# Substitutions in a nanobody against a Gordonia protein

The target was a limonene-1,2-epoxide hydrolase domain-containing protein from Gordonia.

Target sequence: MLIELPRPVAEFFDAVNSRDFDALACCLAEDISYHLAVPHPPVTGRTAVVDALRVSLTAADRVSWEPISHLADHDRTFVERVDRFWFGAHEAAIEVTGVFELAGDTIGAIRDYADLDTWRQRKAAALNAARPTDEGDR

Starting nanobody, numbered sequentially rather than by an antibody scheme: QLQLVESGGGLVQAGGSLRLSCTASGSTDYMGWFRQGPGKEREFVASINWITGSTYYVDSVKGRFTISRDNAKNTLYLQMNSLKSEDTAVYYCAAYEVRGGLIEYHWGKGTRVTVSS

Computed backbone of the complex, before any changes:
Amino acid sequence: MLIELPRPVAEFFDAVNSRDFDALACCLAEDISYHLAVPHPPVTGRTAVVDALRVSLTAADRVSWEPISHLADHDRTFVERVDRFWFGAHEAAIEVTGVFELAGDTIGAIRDYADLDTWRQRKAAALNAARPTDEGDR
Amino acid sequence: QLQLVESGGGLVQAGGSLRLSCTASGSTDYMGWFRQGPGKEREFVASINWITGSTYYVDSVKGRFTISRDNAKNTLYLQMNSLKSEDTAVYYCAAYEVRGGLIEYHWGKGTRVTVSS
């Protein structure tokens, strides 16, 4: 039997995918802790987390963070997902597992795990492919 | 070590225009402008993807500010039109990389913009 994503987690992904930063703030506890890439130090506080996500998500022309599977209990949700970013027509994608801890009706903590070396390589390839071409001979 | 040098700040009347410049000593994936108003925290204003030329603006400056670049000179610009008193701030040039949500910034020293009524 599949359990649906808890509402604040589902709303988090909807807000990310629409780049709706007001909706994003509403999903987050005031004192949220977000490890954008474990084991690096977290970003702490609703305002700081929203600002970090604003910079990250708007670095691309379009994004789609797609949940693939999840396991949830009362306090925690583990989400396997693919984060897709487009630079023009060129996609870079990275496999991410995130752990979401709930604080009532909001998210109190997030820890994201991904292979950052793979991400750097894929992003570099997509950015290079998206580079404007020199005006032509030929 | 990446170095950023801003210029173009000054005193201007409301409704006026200023152009900020920032020259970078090396390459980066993204450059942008942030600002810090009196008694406020530093806030994002606009960015440009240095590779593709794509831009992003916060709503409060859309239609009034234009971010642009000159690749040959490694120089970032911010054209600020229809300036308001709320735009008074120290403007910081930033160069940065975004790695799976992790952001590594290089900051300029800032240039002061004062908009008088």
């Amino acid at each position: 039997m599949l359990i649906e994503l808890p509402r604040p987690v589902a709303e988090f992904f909807d807000a990310v995918n629409s780049r709706d930063f007001d909706a994003l703030a509403c999903c987050l506890a005031e004192d949220i802790s977000y490890h954008l890439a474990v084991p690096h130090p977290p970003v702490t506080g609703r305002t700081a987390v929203v600002d970090a996500l604003r910079v990250s998500l708007t670095a691309a022309d379009r994004v789609s963070w797609e949940p693939i599977s999840h396991l949830a209990d009362h306090d925690r949700t583990f989400v396997e997902r693919v984060d897709r970013f487009w630079f023009g027509a060129h996609e870079a994608a990275i496999e991410v597992t995130g752990v979401f801890e709930l604080a009532g009706d909001t998210i109190g903590a997030i820890r994201d795990y991904a292979d950052l070396d793979t991400w750097r390589q894929r992003k570099a390839a997509a950015l290079n492919a998206a580079r404007p071409t020199d005006e032509g001979d030929r | 070590q990446l170095q950023l040098v801003e210029s173009g700040g000054g005193l201007v009347q409301a409704g006026g225009s200023l152009r900020l410049s920032c020259t970078a000593s090396g390459s980066t994936d993204y450059m942008g402008w942030f600002r810090q108003g009196p008694g406020k925290e530093r806030e994002f204003v606009a960015s440009i993807n240095w590779i593709t030329g794509s831009t992003y603006y916060v709503d409060s400056v859309k239609g009034r500010f234009t971010i642009s670049r000159d690749n040959a000179k490694n120089t970032l610009y911010l054209q600020m039109n229809s300036l308001k008193s709320e735009d008074t701030a120290v403007y910081y040039c930033a160069a940065y990389e975004v790695r799976g949500g992790l952001i590594e910034y290089h900051w300029g020293k800032g240039t002061r913009v004062t908009v008088s009524s």

All structures and outcomes were computed predictions, and none was confirmed by experiment.

## Asn49→Leu

Asn49→Leu gave a far worse predicted binder than the starting design. Asn49, in the binder's CDR2 loop, had only grazed target Ala59, Phe87 and Leu127. Leucine might seem suited to these nonpolar neighbours, but the variant could not be placed reliably on the target, and such light contacts did not explain why.

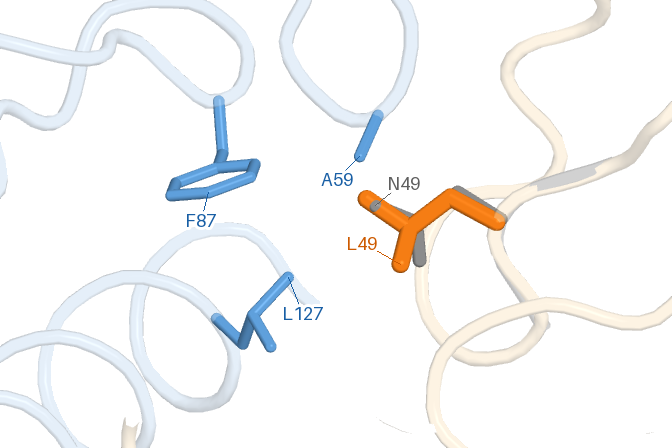
Asn49→Leu laid onto the earlier pose near target Ala59, Phe87 and Leu127, with the old side chain gray, the new one orange and target residues blue. The close-ups each come from a single predicted structure, whose polar contacts are dashed; a bond that most other predictions lack is treated as absent in the text.

## Ile51→Phe, Glu97→Gln and Leu102→Ser

The binder bearing Ile51→Phe, Glu97→Gln and Leu102→Ser was predicted to bind far less well than the starting design. Ile51 in CDR2 had rested against target Leu127 and Arg131; in CDR3, Leu102 had met target His40, while Glu97 had no consistent partner. The variant's pose was uncertain, and no single substitution could be blamed.

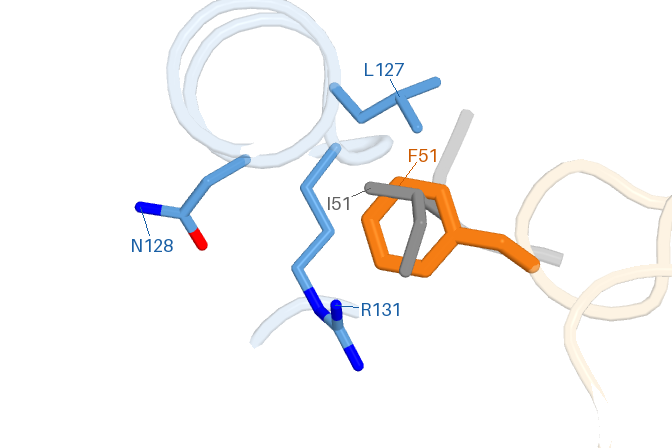
Ile51→Phe beside target Leu127, Asn128 and Arg131.

## Arg99→Tyr

Swapping in Arg99→Tyr produced a stronger predicted binder, which became the current lead. The CDR3 arginine had merely brushed a target helix at Trp119, Arg120 and Lys123, whereas tyrosine settled against Trp119 and Arg120. A neutral ring probably suited this aromatic, positively charged patch better than another positive charge did. Binder Val98 also gained contact with target Ala59, and binder Ile103 with target Ser56.

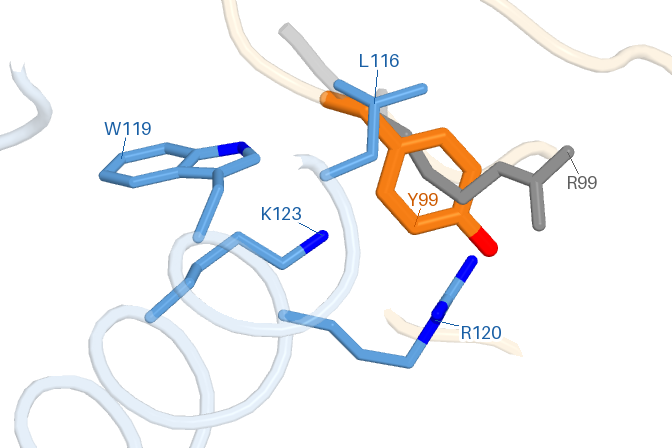
Arg99→Tyr near target Leu116, Trp119, Arg120 and Lys123.

## Tyr56→Arg, Tyr96→Leu and Val98→Leu

With Tyr56→Arg, Tyr96→Leu and Val98→Leu in place, the binder fell far below the current lead in predicted binding. Binder Tyr56, just after CDR2, had lain against target Thr58. In CDR3, Tyr96 had met target Val55, and Val98 target Ser56 and Ala59. Changing all three may have spoiled the fit along this target helix, although no dependable pose emerged to show it.

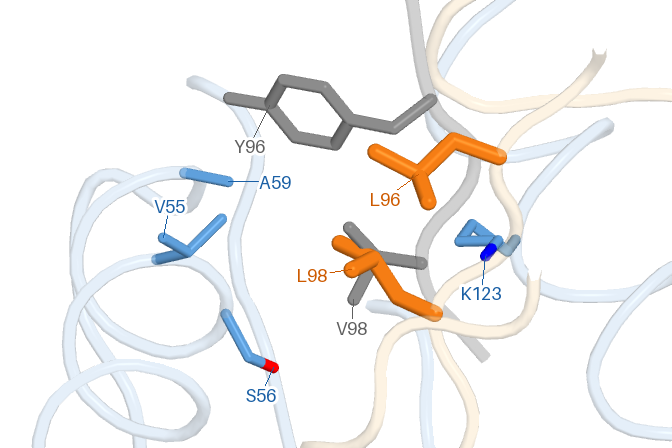
Val98→Leu and Tyr96→Leu with target Val55, Ser56, Ala59 and Lys123.

## Tyr56→Glu, Leu102→Gln and Tyr105→Met

Modelling suggested that, upon Tyr56→Glu, Leu102→Gln and Tyr105→Met, the binder lost much of the current lead's affinity. More polar side chains replaced those resting on target Thr58 and His40, while Tyr105 in CDR3 had only skimmed target Val55. Lost packing was a plausible cause, but the variant's placement was too uncertain to interpret.

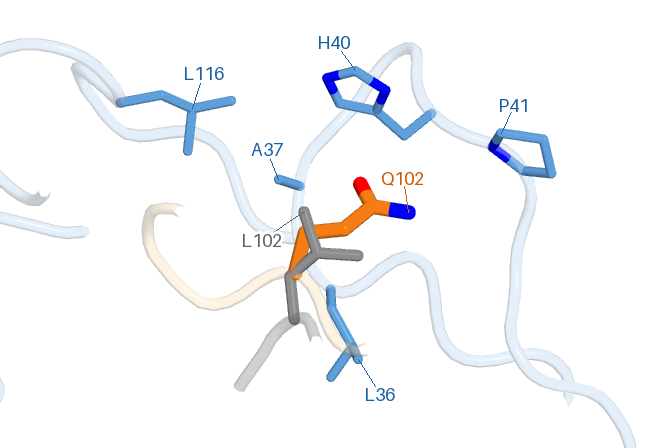
Leu102→Gln near target Leu36, Ala37, His40 and Leu116.

## Thr52→Leu and Tyr99→Gln

Thr52→Leu with Tyr99→Gln made a worse predicted binder than the current lead. The CDR2 leucine kept threonine's contact with target Ala130 and added target Phe87 and Leu127. Gln99, however, only grazed target Trp119 and Arg120, and binder Ile103 lost target Ser56. Removing the ring at position 99 probably outweighed any benefit from the leucine.

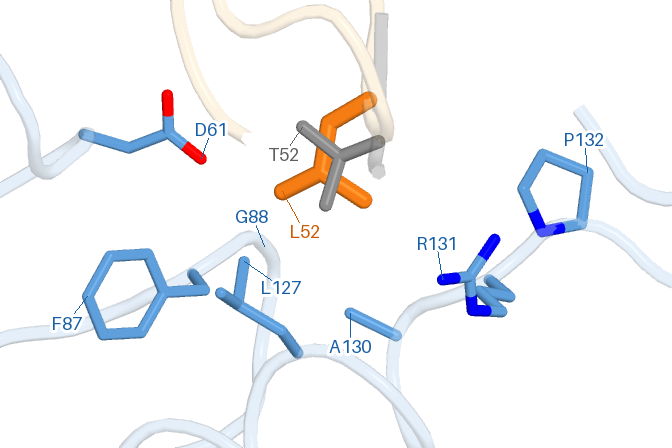
Thr52→Leu among target Phe87, Leu127, Ala130 and Arg131.

## Val98→Ala

The binder bearing Val98→Ala was predicted to hold the target less tightly than the current lead. Its backbone hydrogen bond to target Lys123 survived, but alanine no longer reached target Ser56 and Ala59. This suggested that valine's branched side chain contributed in its own right.

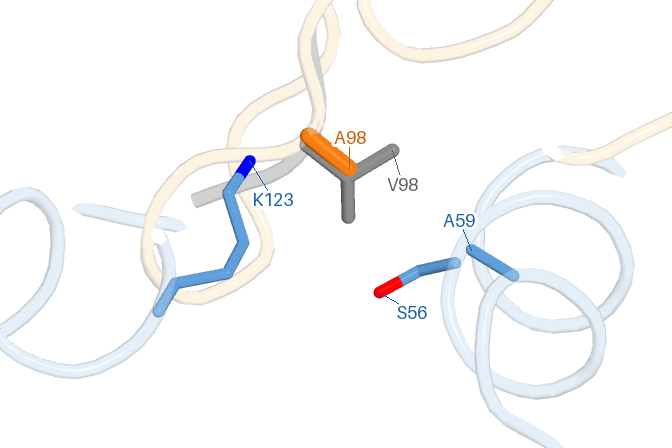
Val98→Ala beside target Ser56, Ala59 and Lys123.

## Tyr30→Phe

Swapping in Tyr30→Phe strengthened predicted binding, and this variant became the current lead. The CDR1 tyrosine had touched target Ala59 and hydrogen-bonded to its backbone. Phenylalanine gave up that bond, kept the packing and reached target Phe87, although binder Val98 lost target Ala59. This nonpolar site apparently favored a plain ring over one carrying a hydroxyl.

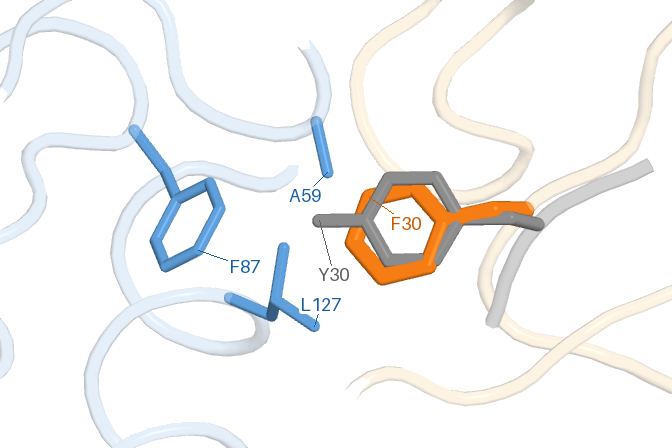
Tyr30→Phe with target Ala59, Phe87 and Leu127.

## Ile51→Phe, Tyr56→Lys and Tyr105→Leu

With Ile51→Phe, Tyr56→Lys and Tyr105→Leu in place, the binder was predicted to underperform the current lead by a wide margin. Binder Ile51 had met target Leu127 and Arg131, and binder Tyr56 target Arg54 and Thr58; binder Tyr105 had scarcely reached target Val55. The first two substitutions thus had more packing to disturb, but without a reliable pose the cause remained open.

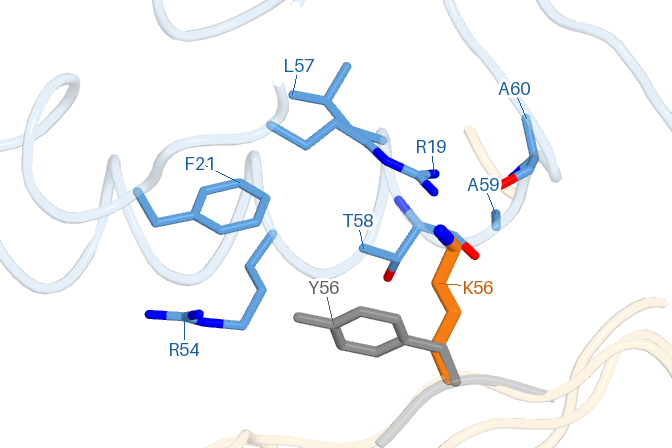
Tyr56→Lys laid onto the earlier pose near target Phe21, Arg54 and Thr58.

## Phe30→Tyr, Tyr96→Phe and Gly101→Ala

Modelling suggested that, upon Phe30→Tyr, Tyr96→Phe and Gly101→Ala, the binder lost affinity relative to the current lead. Binder Phe96 kept contact with target Val55, and Ala101 in CDR3 reached target Leu36 and Trp65, where glycine had offered little. Binder Tyr30 regained its hydrogen bond but lost target Phe87. That reversal of an earlier gain was the likeliest cause.

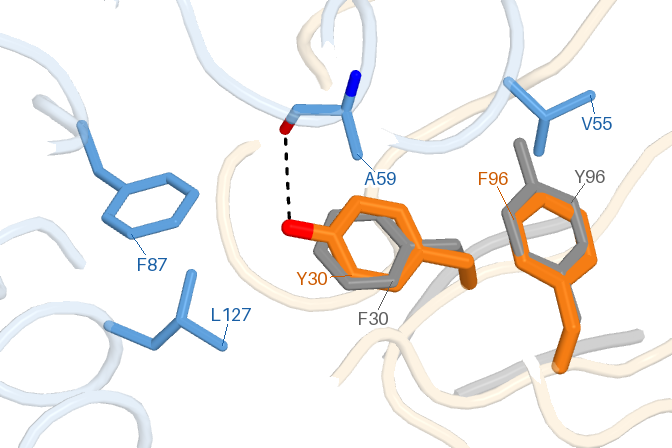
Phe30→Tyr and Tyr96→Phe with target Val55, Ala59, Phe87 and Leu127.

## Ser47→His and Ile51→Tyr

Ser47→His with Ile51→Tyr gave a far worse predicted binder than the current lead. Just before CDR2, serine had lacked a regular partner, whereas histidine met target Val55, Thr58 and Ala59 and hydrogen-bonded to Thr58. Binder Tyr51 retained isoleucine's partners. However, binder Phe30 lost target Phe87, and binder Glu97 lost the current lead's salt bridge to target Lys123. The added bulk may have displaced more valuable interactions than it created.

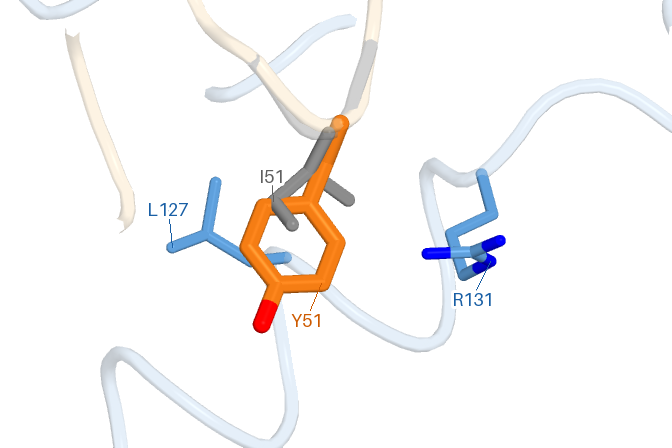
Ile51→Tyr beside target Leu127 and Arg131.

## Tyr96→Phe and Ile103→Val

The binder bearing Tyr96→Phe and Ile103→Val was predicted to bind better than the current lead and replaced it. Binder Phe96 stayed against target Val55, while binder Val103 kept target Val55 and Ser56 but released Ala52. The backbone of binder Gly101 now hydrogen-bonded to target Ser56, and binder Tyr105 settled onto target Val55. Together, the smaller side chains may have let CDR3 sit more snugly.

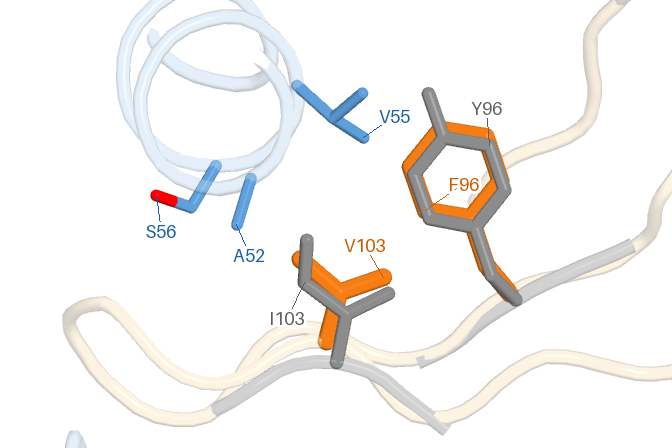
Ile103→Val and Tyr96→Phe near target Ala52, Val55 and Ser56.

## Gly100→Tyr

Swapping in Gly100→Tyr left a far weaker predicted binder than the current lead. The CDR3 glycine had lightly touched target Ser56, Phe85 and Trp119. Tyrosine instead lay against target Ala37, His40 and Leu116, hydrogen-bonding to His40, and the pose shifted. Despite new contacts elsewhere, binder Val98 lost target Ser56 and its backbone bond to target Lys123, and binder Tyr99 lost target Arg120. Accommodating the ring seemed to unseat its neighbours.

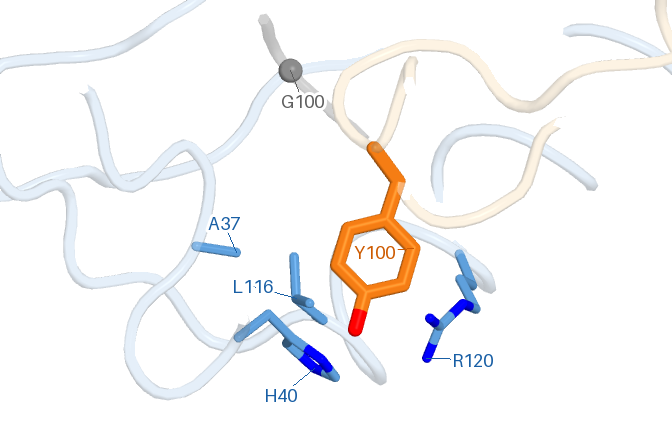
Gly100→Tyr near target Ala37, His40, Leu116 and Arg120, with the old binder laid onto the new pose.

## Tyr56→Glu

With Tyr56→Glu in place, the binder fell far short of the current lead in predicted binding. Tyrosine had rested on target Arg54 and Thr58, whereas glutamate hardly reached Thr58 and formed no salt bridge to the arginine. Binder Phe30 and Tyr105 also lost target Phe87 and Val55, respectively. The broad ring probably helped steady the wider interface.

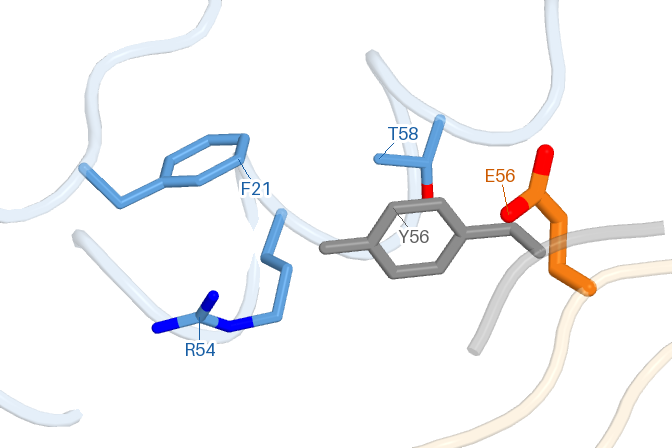
Tyr56→Glu beside target Phe21, Arg54 and Thr58.

## Ile51→Arg, Gly101→Asn and Tyr105→Phe

Modelling suggested that, upon Ile51→Arg, Gly101→Asn and Tyr105→Phe, affinity dropped far below that of the current lead. Binder Arg51 kept target Leu127 but traded Arg131 for a hydrogen bond to target Asn128. Binder Asn101 met target Leu36 and Trp65 but lacked glycine's backbone bond to target Ser56, while binder Phe105 stayed on target Val55. Either trade could have been costly.

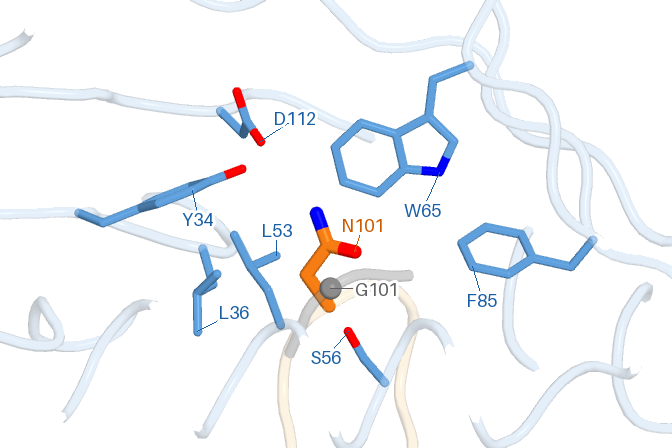
Gly101→Asn among target Leu36, Leu53, Ser56 and Trp65.

## Gly100→Tyr, Gly101→Thr and Glu104→Tyr

Gly100→Tyr, Gly101→Thr and Glu104→Tyr together gave a better predicted binder, which became the current lead. Where glycine had made little contact, Tyr100 nestled among target Trp65, Asp83, Phe85, Ile94, Val96, Leu116 and Trp119, hydrogen-bonding to target Arg81 and Asp83. This largely nonpolar pocket offered partners for both ring and hydroxyl. Binder Thr101 exchanged the backbone bond to target Ser56 for packing against target Leu53 and Trp65, and binder Tyr99 lost target Trp119.

Because Gly100→Tyr alone had fared so poorly, its effect evidently depended on its companions. Position 104 of CDR3 only skimmed target His40 before and after, so Thr101 was the likelier one to have steered the ring, although no variant isolated it.

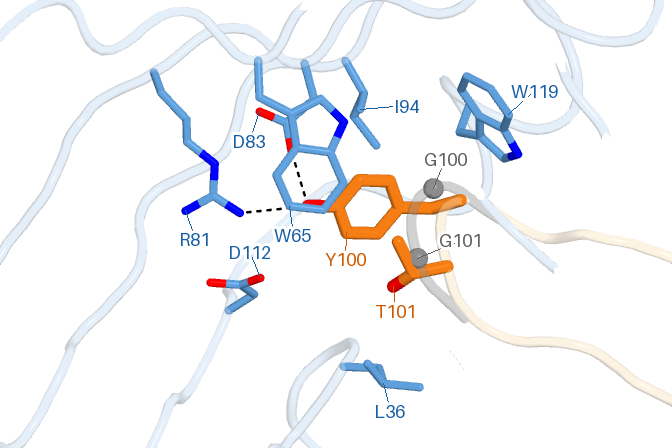
Gly100→Tyr and Gly101→Thr with target Trp65, Arg81, Asp83, Ile94 and Trp119.

## Ile51→Gln, Tyr56→Gln and Phe96→His

The binder bearing Ile51→Gln, Tyr56→Gln and Phe96→His was predicted to bind far more weakly than the current lead. On the target, the first substitution gave up Arg131, the second gave up Thr58, and the third left only a glancing contact with Val55. Binder Phe30 again lost target Phe87. Polar replacements appeared to loosen several packed patches at once.

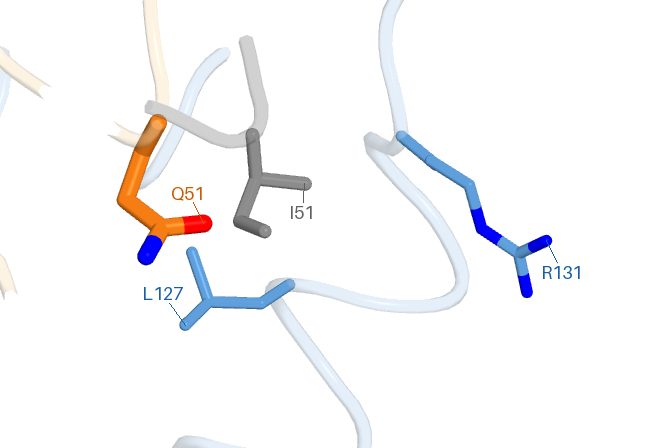
Ile51→Gln beside target Leu127 and Arg131.

## Asp29→Asn, Ile51→Arg and Tyr100→Gly

Swapping in Asp29→Asn, Ile51→Arg and Tyr100→Gly left a far weaker predicted binder than the current lead. In CDR1, neutral Asn29 lost aspartate's salt bridge to target Lys123 and its contact with target Leu127; binder Glu97 also lost its bridge to that lysine. Binder Arg51 missed target Arg131, and glycine vacated the pocket that Tyr100 had filled. Each loss plausibly contributed.

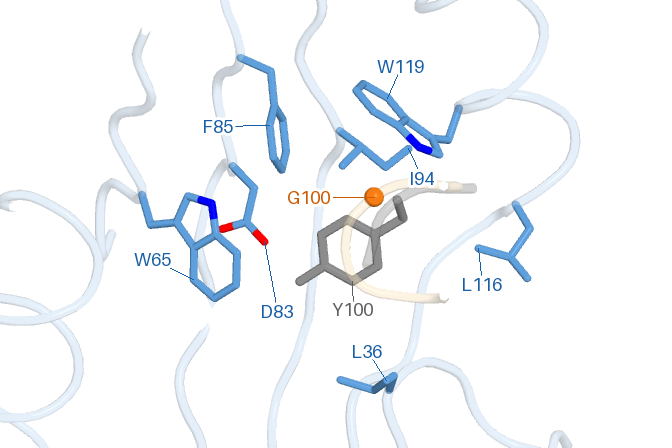
Tyr100→Gly among target Trp65, Asp83, Phe85, Ile94 and Trp119.

## The final design and what the predictions favor

The best design carried Tyr30→Phe, Tyr96→Phe, Arg99→Tyr, Gly100→Tyr, Gly101→Thr, Ile103→Val and Glu104→Tyr. It was predicted to bind far better than the starting nanobody, with a confidently modelled interface.

Final sequence: QLQLVESGGGLVQAGGSLRLSCTASGSTDFMGWFRQGPGKEREFVASINWITGSTYYVDSVKGRFTISRDNAKNTLYLQMNSLKSEDTAVYYCAAFEVYYTLVYYHWGKGTRVTVSS

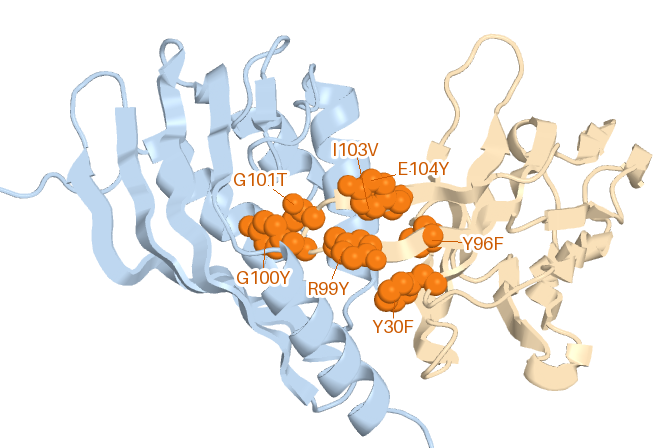
The final complex, with the target pale blue, the binder pale orange and side chains that differ from the start as orange spheres.

In CDR3, the predictions favored Tyr100 in the pocket around target Trp65 and Asp83, but only when accompanied by Thr101 and Tyr104. They preferred tyrosine to arginine or glutamine at binder position 99, valine to alanine at 98, and the compact nonpolar pair Phe96 and Val103 against target Val55 and Ser56.

Elsewhere, they favored binder Phe30 against target Ala59 and Phe87, and the ring of binder Tyr56 against target Thr58. The best design also retained aliphatic Ile51 and Leu102, and acidic Asp29 and Glu97 facing target Lys123. Variants replacing these fared much worse, though always with other substitutions present.

The predictions argued against leucine at binder position 49, charged or flexible polar side chains at 56, and added bulk at 47 and 51 together. New contacts alone did not ensure better predicted binding, particularly when making them disturbed the existing fit.